The target was a bacterial Fe2OG dioxygenase domain-containing protein, or possibly one domain of it: MASALSACGRGRSLAERLAEAEVFSRPPDQLIVHEYEPGQGISAHVDAPAFGSVIASLSLGSAVEVELRWRELRVQRLIAPGSLLILSGLARSRFTHAIPARKSDPLPEGGRQQRGRRVSLTFRTVTR

The starting binder was a 122-residue nanobody: QVQLQESGGGSVQPGGSLTLSCAASGYISSDAVMGWFRQAPGKENEGVAAIDGLTGRTTYADSVKGRFTISRDNAKDTVYLRMNSLKPEDTAIYYCASFRFVISGGPPPDYWGQGTQVTVSS

The predicted pose of the binder on its target:
């Protein structure tokens, strides 16, 4: 993961803003910075319950499709750069979330959008 | 404070049909995912079908694919589950639910209905 991920200090400042915006009930105390090249993804998972009921991820750089799954049910959304993805309720606890490992994503009208380099800033609260 | 209200449940013979309705008492965001979930006695809750309010795309559990159809009315205040070729294993309490994974605002609430019983017996 490259030096472009040195936004950790800004992550703490963003944590306070997320609480002020009521995305979290208190400032999140964990920040994960991850860089993706085209073709890289994340396998389907549910974040451990110890990380609280809300997870927020800021996407920077390039668009990417996120897939939510509950067994055979699958819901997809193309996430634009600058977007804040919020996982709460069912999306946090019952659906797994994944980024398919591929270099492009389908568009609603047909055709595909090529992925570029993407950075995500994922905020979580550690429960006690 | 949105309430979801299911209706249309009941008893049918195998091979029969039912249509479930789910009406919202208030605003449901146009990008919400709405779905049907069911719980049979002694089994875990399972997803049956869902429709993405943003894209209109539908998704189904393998066990119901080809037999069940989820749809939403033009006003997006009612979601339907048309169930054909019903089997005894479809017997369950069916719940309507709504959720979002939004880009702005605070964490969106999930909404659940109270459930409606579907019984398929010979």
């Amino acid at each position: 993961m490259a030096s472009a991920l040195s936004a950790c200090g800004r992550g703490r400042s963003l944590a306070e803003r997320l609480a002020e915006a009521e995305v979290f009930s208190r400032p999140p105390d964990q920040l994960i910075v991850h860089e993706y090249e085209p073709g890289q993804g994340i396998s389907a998972h549910v974040d451990a319950p110890a990380f609280g009921s809300v997870i927020a991820s800021l996407s920077l750089g390039s668009a990417v499709e996120v897939e939510l799954r509950w067994r055979e049910l699958r819901v997809q959304r193309l996430i634009a750069p600058g977007s804040l993805l919020i996982l709460s309720g069912l999306a946090r606890s019952r659906f797994t979330h994944a980024i398919p490992a591929r270099k492009s994503d389908p568009l609603p009208e047909g055709g595909r959008q090529q992925r570029g380099r993407r950075v995500s800033l994922t905020f979580r609260t550690v429960t006690r | 404070q949105v309430q979801l209200q299911e209706s249309g449940g009941g008893s049918v013979q195998p091979g029969g049909s039912l249509t479930l309705s789910c009406a919202a008492s208030g605003y449901i965001s146009s990008d919400a995912v709405m779905g049907w979930f069911r719980q049979a006695p002694g089994k875990e809750n399972e997803g049956v079908a869902a429709i993405d309010g943003l894209t209109g795309r539908t998704t189904y559990a393998d066990s119901v694919k080809g037999r069940f159809t989820i749809s939403r009315d033009n006003a997006k205040d009612t979601v339907y589950l048309r169930m054909n070729s019903l089997k005894p294993e479809d017997t369950a309490i069916y719940y309507c639910a709504s959720f979002r994974f939004v880009i702005s605002g605070g964490p969106p609430p999930d909404y659940w209905g109270q459930g409606t019983q579907v019984t398929v017996s010979s």

The target site centered on strands carrying hydrophobic residues such as Leu68, Trp70, Val75 and Ile86 alongside the positively charged Arg77, with helical Leu90 and loop residue Phe95 nearby. The nanobody met it with all three binding loops (CDR1 to CDR3) and part of its framework. Numbering runs sequentially along each chain, without an antibody scheme.

All structures and binding outcomes here were computed, not measured. Each step mutated the best nanobody so far, called the template, and was compared with it.

## Step 1: Asp31 and Asp52

Changing aspartate 31 to asparagine and aspartate 52 to serine was predicted to render the nanobody far less potent at binding. In the template, CDR1's Asp31 had hydrogen-bonded through its backbone to the target's Arg77, while CDR2's Asp52 formed a salt bridge with that arginine. The variant could not be placed reliably on the target. Losing the charge pair was a plausible cause, though the mutations were not separated.

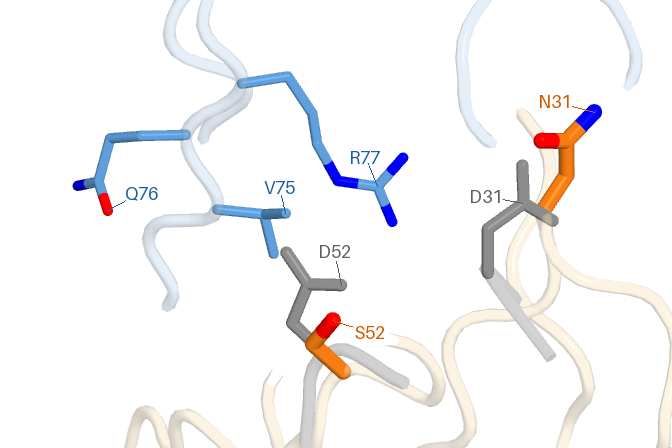
Asp31 to asparagine and Asp52 to serine near the target's Arg77, with the variant laid onto the earlier pose (old side chains gray, new ones orange, target residues blue). Each close-up shows one of several predicted models, with close polar atoms joined by dashes; the text counts only contacts that most of the models share.

## Step 2: Asp52

For aspartate 52 to isoleucine, the forecast was a probable large impairment. No dependable pose emerged. Isoleucine, like serine, cannot form a salt bridge, so both results suggested that the target's Arg77 needed an acidic partner here.

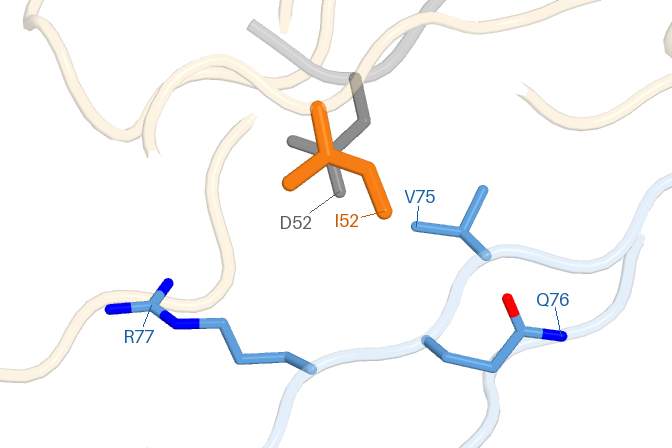
Asp52 to isoleucine beside the target's Val75, Gln76 and Arg77.

## Step 3: Phe99

Introducing phenylalanine 99 to alanine in CDR3 was expected to lower binding sharply. The ring had rested against the target's Phe95, and without it the complex could not be modelled with confidence. A methyl group was probably too small to replace that aromatic contact.

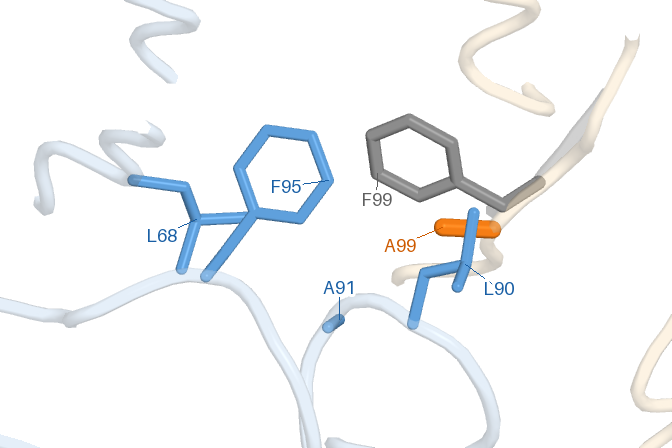
Phe99 to alanine near the target's Leu68, Leu90, Ala91 and Phe95.

## Step 4: Leu54 and Thr59

With leucine 54 to aspartate and threonine 59 to isoleucine, both in CDR2, affinity was estimated to be far below the template's. Leu54 had lain against the target's Arg77. Thr59 had touched the target's Leu73 and Arg74 and hydrogen-bonded to the Arg74 backbone. The variant's position was uncertain, and either the loss of leucine's nonpolar surface or the loss of threonine's hydroxyl could have been responsible.

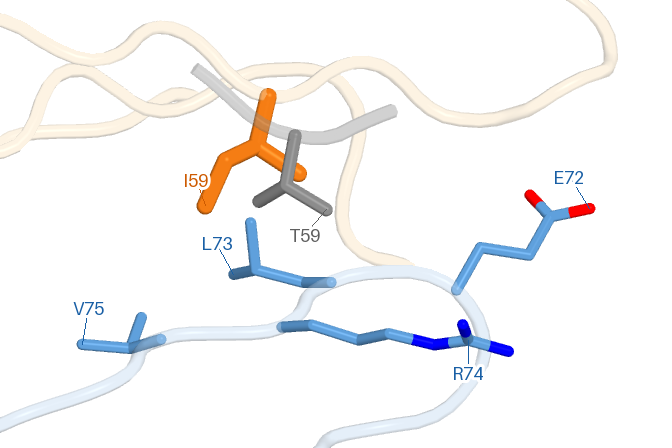
Thr59 to isoleucine alongside target residues Glu72 through Val75.

## Step 5: Asp31 and Phe101

Together, aspartate 31 to threonine and phenylalanine 101 to methionine pushed predicted binding steeply downward. CDR3's Phe101 had nestled among the target's Leu68, Val75, Arg77 and Leu85, and the variant found no convincing pose. Flexible methionine may have filled that space less well than a flat ring, but the change at Asp31, with its backbone bond to Arg77, could also have mattered.

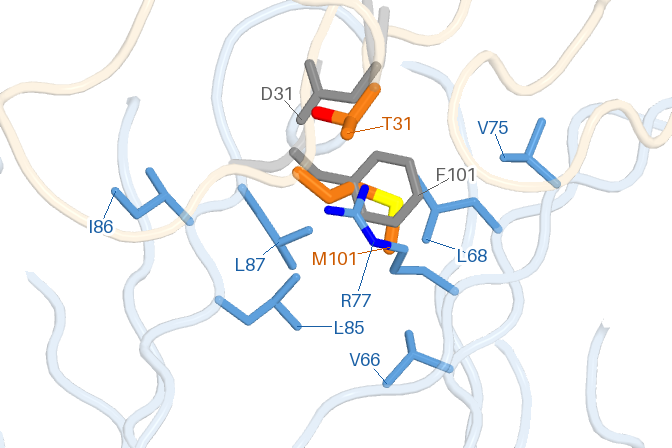
Phe101 to methionine and Asp31 to threonine, with target residues including Leu68, Val75, Arg77 and Leu85.

## Step 6: Val33 and Gly106

Mutating valine 33 to proline and glycine 106 to asparagine was predicted to leave the nanobody a much weaker binder. CDR1's Val33 had contacted the target's Val75, while CDR3's Gly106 only grazed Ala21, Glu22, Val23 and Ile86. No trustworthy complex resulted. Proline removes a backbone hydrogen-bond donor and might have distorted CDR1, though neither mutation was tested alone.

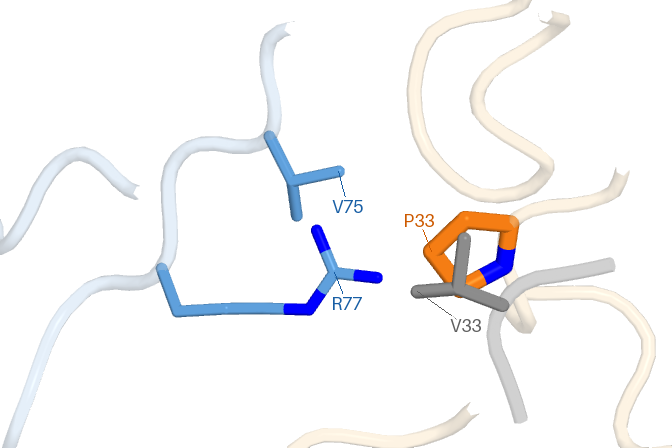
Val33 to proline near the target's Val75 and Arg77.

## Step 7: Phe101

Phenylalanine 101 to glutamate came out as a probable severe impairment in the modelling, with no reliable placement on the target. Although the target's Arg77 offered a positive charge nearby, the ring's other neighbors were hydrophobic. Glutamate would likely have given up their contacts and been costly to bury.

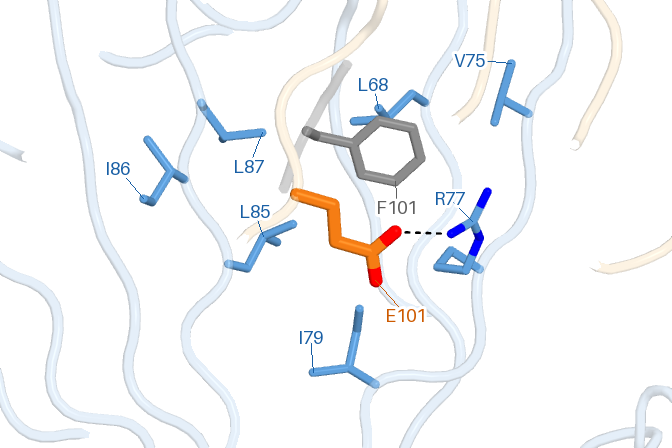
Phe101 to glutamate among target residues including Leu68, Val75, Arg77 and Leu85.

## Step 8: Gly106

Introducing glycine 106 to proline was expected to raise binding. Where glycine had only skimmed the surface, proline settled against the target's Glu22. The nanobody's Pro107 also gained contact with the target's Ile86 and Ser88, and Phe101 formed a backbone-to-backbone hydrogen bond with Ile86. Proline's rigid ring may have held CDR3 in a shape suited to the site. This variant became the template.

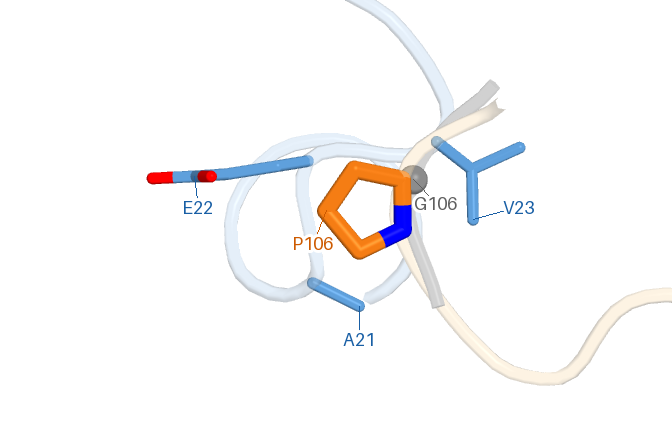
Gly106 to proline beside the target's Ala21, Glu22 and Val23.

## Step 9: Arg57

The affinity of the arginine 57 to histidine variant was estimated to be much lower than the template's. This CDR2 arginine had lightly brushed the target's Glu65, Gln76 and the loop around Pro108. Histidine kept no consistent contact, and the nanobody's Pro107 lost touch with the target's Val54. Arginine's reach and charge may have helped, but such faint contacts did not fully explain the drop.

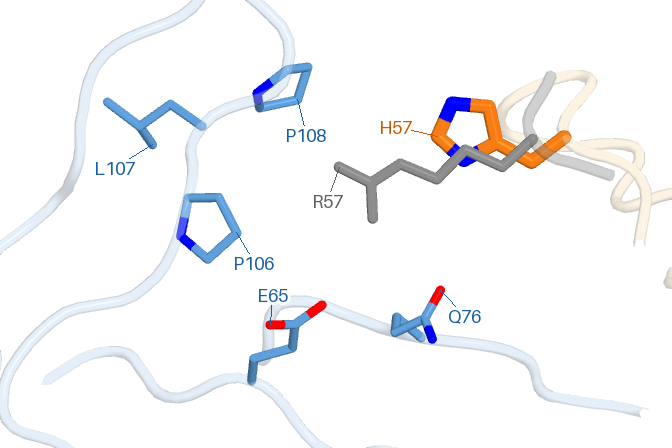
Arg57 to histidine near the target's Glu65, Gln76 and Pro108.

## Step 10: Phe101 and Ile103

Phenylalanine 101 to alanine, paired with isoleucine 103 to phenylalanine in CDR3, drove computed binding far downward. Ala101 kept the backbone bond to the target's Ile86 but lost Leu68 and Val75. Phe103 touched Ile86 as isoleucine had, while the nanobody's Pro107 slipped off the target's Val54. The missing ring at 101 fitted the earlier results there, although extra bulk at 103 may have contributed.

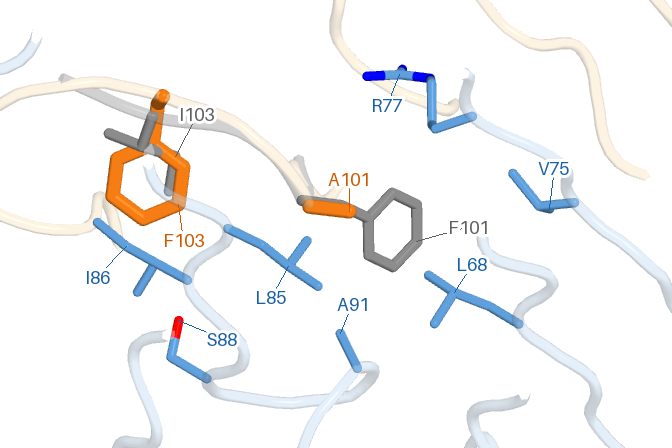
Phe101 to alanine and Ile103 to phenylalanine, with target residues including Leu68, Val75 and Ile86.

## Step 11: Arg57 and Pro107

Changing arginine 57 to lysine and proline 107 to glutamate was predicted to make the nanobody less potent at binding. Lys57 gained a hydrogen bond to the target's Gln76. However, Pro107 had sat against the target's Val23, Val54, Ile86 and Ser88, and glutamate held none of them steadily. That largely hydrophobic patch probably suited a charge poorly, though the lysine's share was unknown.

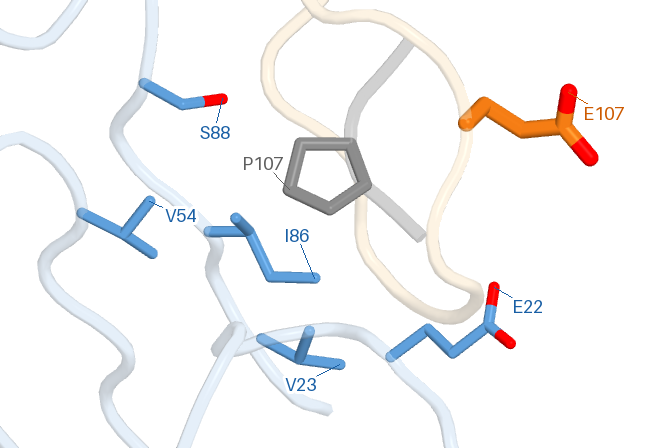
Pro107 to glutamate near the target's Val23, Val54, Ile86 and Ser88.

## Step 12: Asp110

For aspartate 110 to serine in CDR3, the prediction was a probable major impairment. Aspartate had fitted against the target's Gly89 and Leu90 and hydrogen-bonded to the Leu90 backbone, whereas the shorter serine hardly reached them. The nanobody's Val102 and Ile103 also lost the target's Arg77 and Ile86, respectively. A new salt bridge from framework Glu44 to the target's Arg71 did not compensate, suggesting that Asp110 helped anchor the loop.

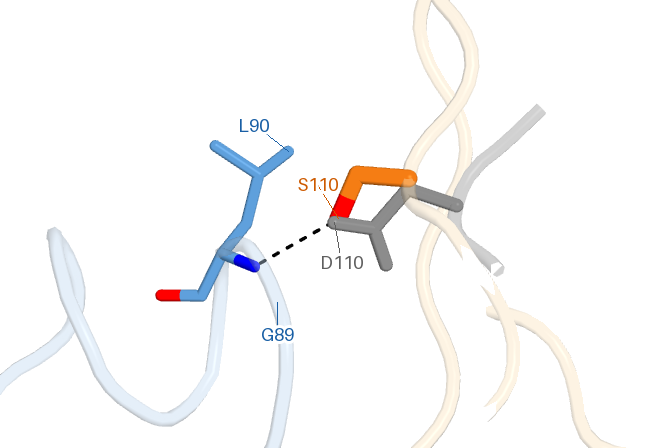
Asp110 to serine beside the target's Gly89 and Leu90.

## Step 13: Ala50 and Gly105

Introducing alanine 50 to serine and glycine 105 to leucine was expected to cut binding heavily. CDR2's Ala50 had been just within reach of the target's Leu73, and CDR3's Gly105 of Ala21, Val23 and Ile86. The variant lacked a credible pose. Leucine may have crowded the loop, or serine may have suited its nonpolar neighbor poorly.

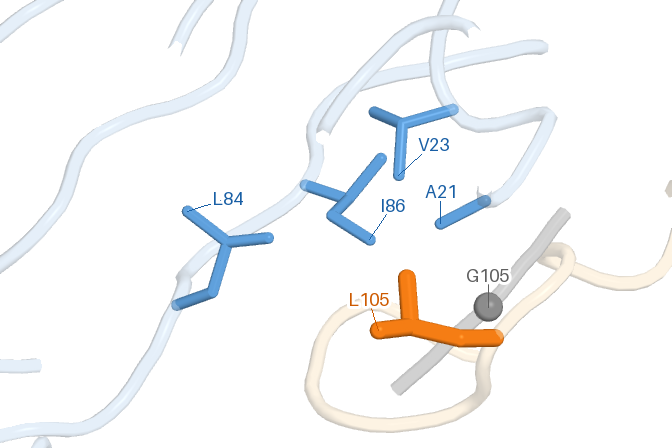
Gly105 to leucine near the target's Ala21, Val23, Leu84 and Ile86.

## Step 14: Leu54

The leucine 54 to glutamate variant had an estimated affinity well below the template's. Glutamate kept leucine's contact with the target's Arg77 and added a salt bridge, so the contacts did not explain the loss. With the nanobody's Asp52 already paired to that arginine, another acid may have brought repulsion, which would also fit the aspartate in step 4.

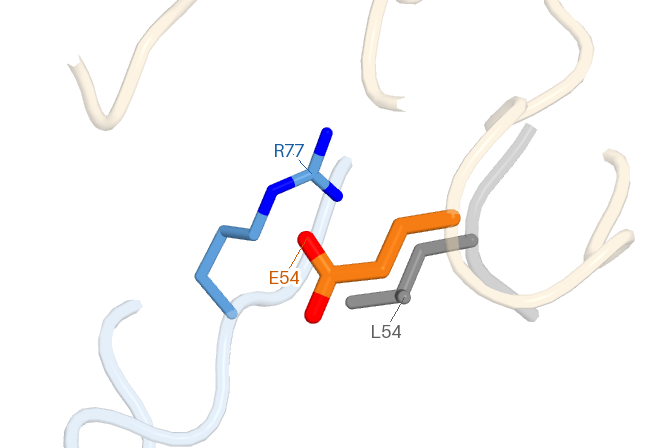
Leu54 to glutamate beside the target's Arg77.

## Step 15: Val102 and Ile103

Valine 102 to threonine and isoleucine 103 to valine together pushed predicted binding upward. Position 102 traded contact with the target's Arg77 for Ile79, while the smaller Val103 stayed against Ile86. CDR3 may have settled more comfortably, but neither mutation could be credited alone. Both entered the template.

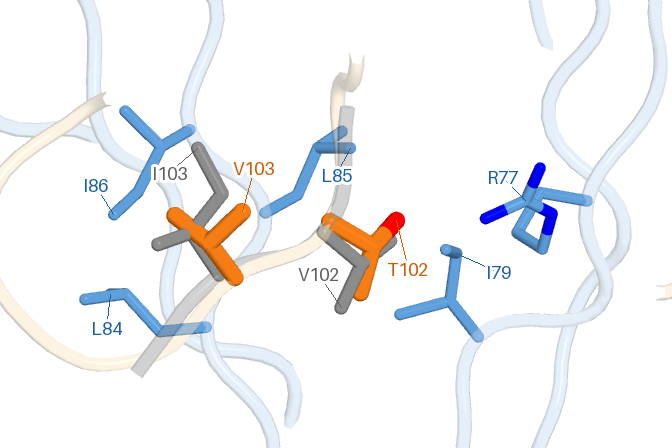
Val102 to threonine and Ile103 to valine, with target residues including Arg77, Ile79 and Ile86.

## Step 16: Val103

Mutating valine 103 to glycine was predicted to render the nanobody more potent at binding. The contact with the target's Ile86 gave way to a backbone-to-backbone hydrogen bond with Leu84. Removing the side chain probably let the loop approach that strand, consistent with the earlier phenylalanine and valine results. Gly103 was carried forward.

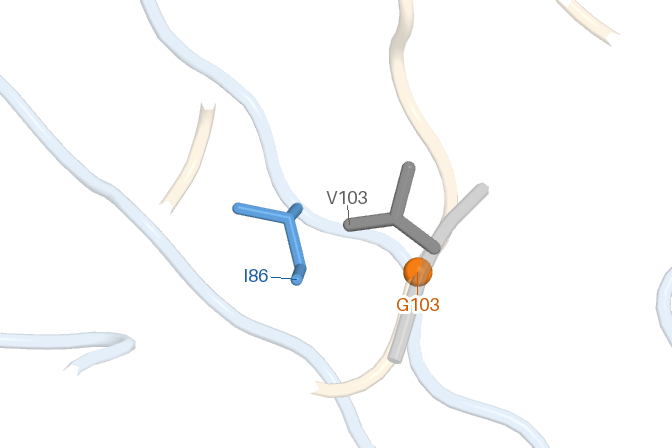
Val103 to glycine beside the target's Ile86.

## Step 17: Thr59 and Pro108

Threonine 59 to asparagine with proline 108 to aspartate was computed to be a probable improvement. Asn59 gave up the target's Leu73, kept its contact and backbone bond with Arg74, and added a hydrogen bond to Gln76, plausibly because an amide can both donate and accept. CDR3's Asp108, like the proline, only grazed the target's Ser88.

In the framework, Phe37 gained the target's Leu73 and Phe95, and Asn45 gained Trp70. Meanwhile, the nanobody's Asp62 and Phe99 lost close contact with the target's Glu72 and Ala91, respectively. Both mutations were kept, with their separate contributions unresolved.

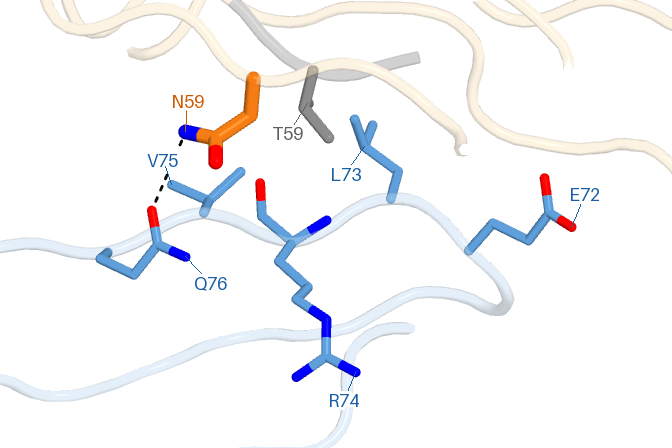
Thr59 to asparagine alongside target residues Glu72 through Gln76.

## The resulting design

The best design overall came from step 17: QVQLQESGGGSVQPGGSLTLSCAASGYISSDAVMGWFRQAPGKENEGVAAIDGLTGRTNYADSVKGRFTISRDNAKDTVYLRMNSLKPEDTAIYYCASFRFTGSGPPDPDYWGQGTQVTVSS

It carried Asn59, Thr102, Gly103, Pro106 and Asp108. Its interface was modelled with confidence, and its predicted binding was far better than the starting nanobody's.

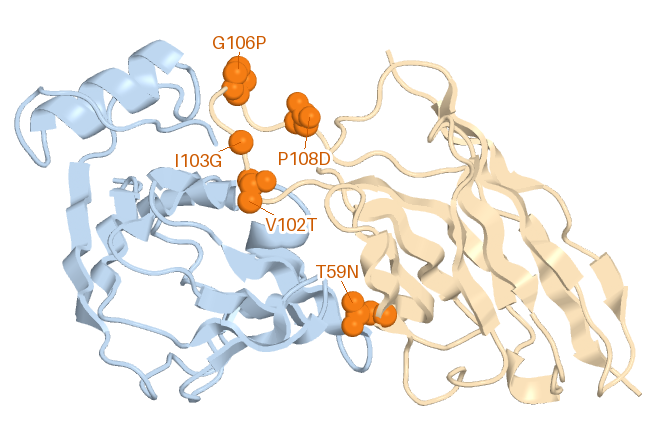
The whole final complex, with the target pale blue, the nanobody pale orange and side chains that differ from the start as orange spheres.

## What this target wants

The predictions favored aromatic rings at nanobody positions 99 and 101, facing the target's Phe95 and its Leu68, Val75 and Leu85 cluster. They favored an acid at 52 for the target's Arg77, with nonpolar leucine nearby at 54. Aspartate was preferred at 110 for the target's Leu90 backbone, and arginine at 57, which ended up paired with the target's Glu65.

In CDR3, they favored glycine at 103 and proline at 106, which accompanied new backbone bonds to the target's Leu84 and Ile86. Support for proline at 107, threonine at 102 and asparagine at 59 was less direct, since it came from paired mutations.

The predictions argued against shrinking the aromatic rings, putting charge into the hydrophobic patches, adding a second acid at 54 and, more tentatively, adding bulk at 103 or 105.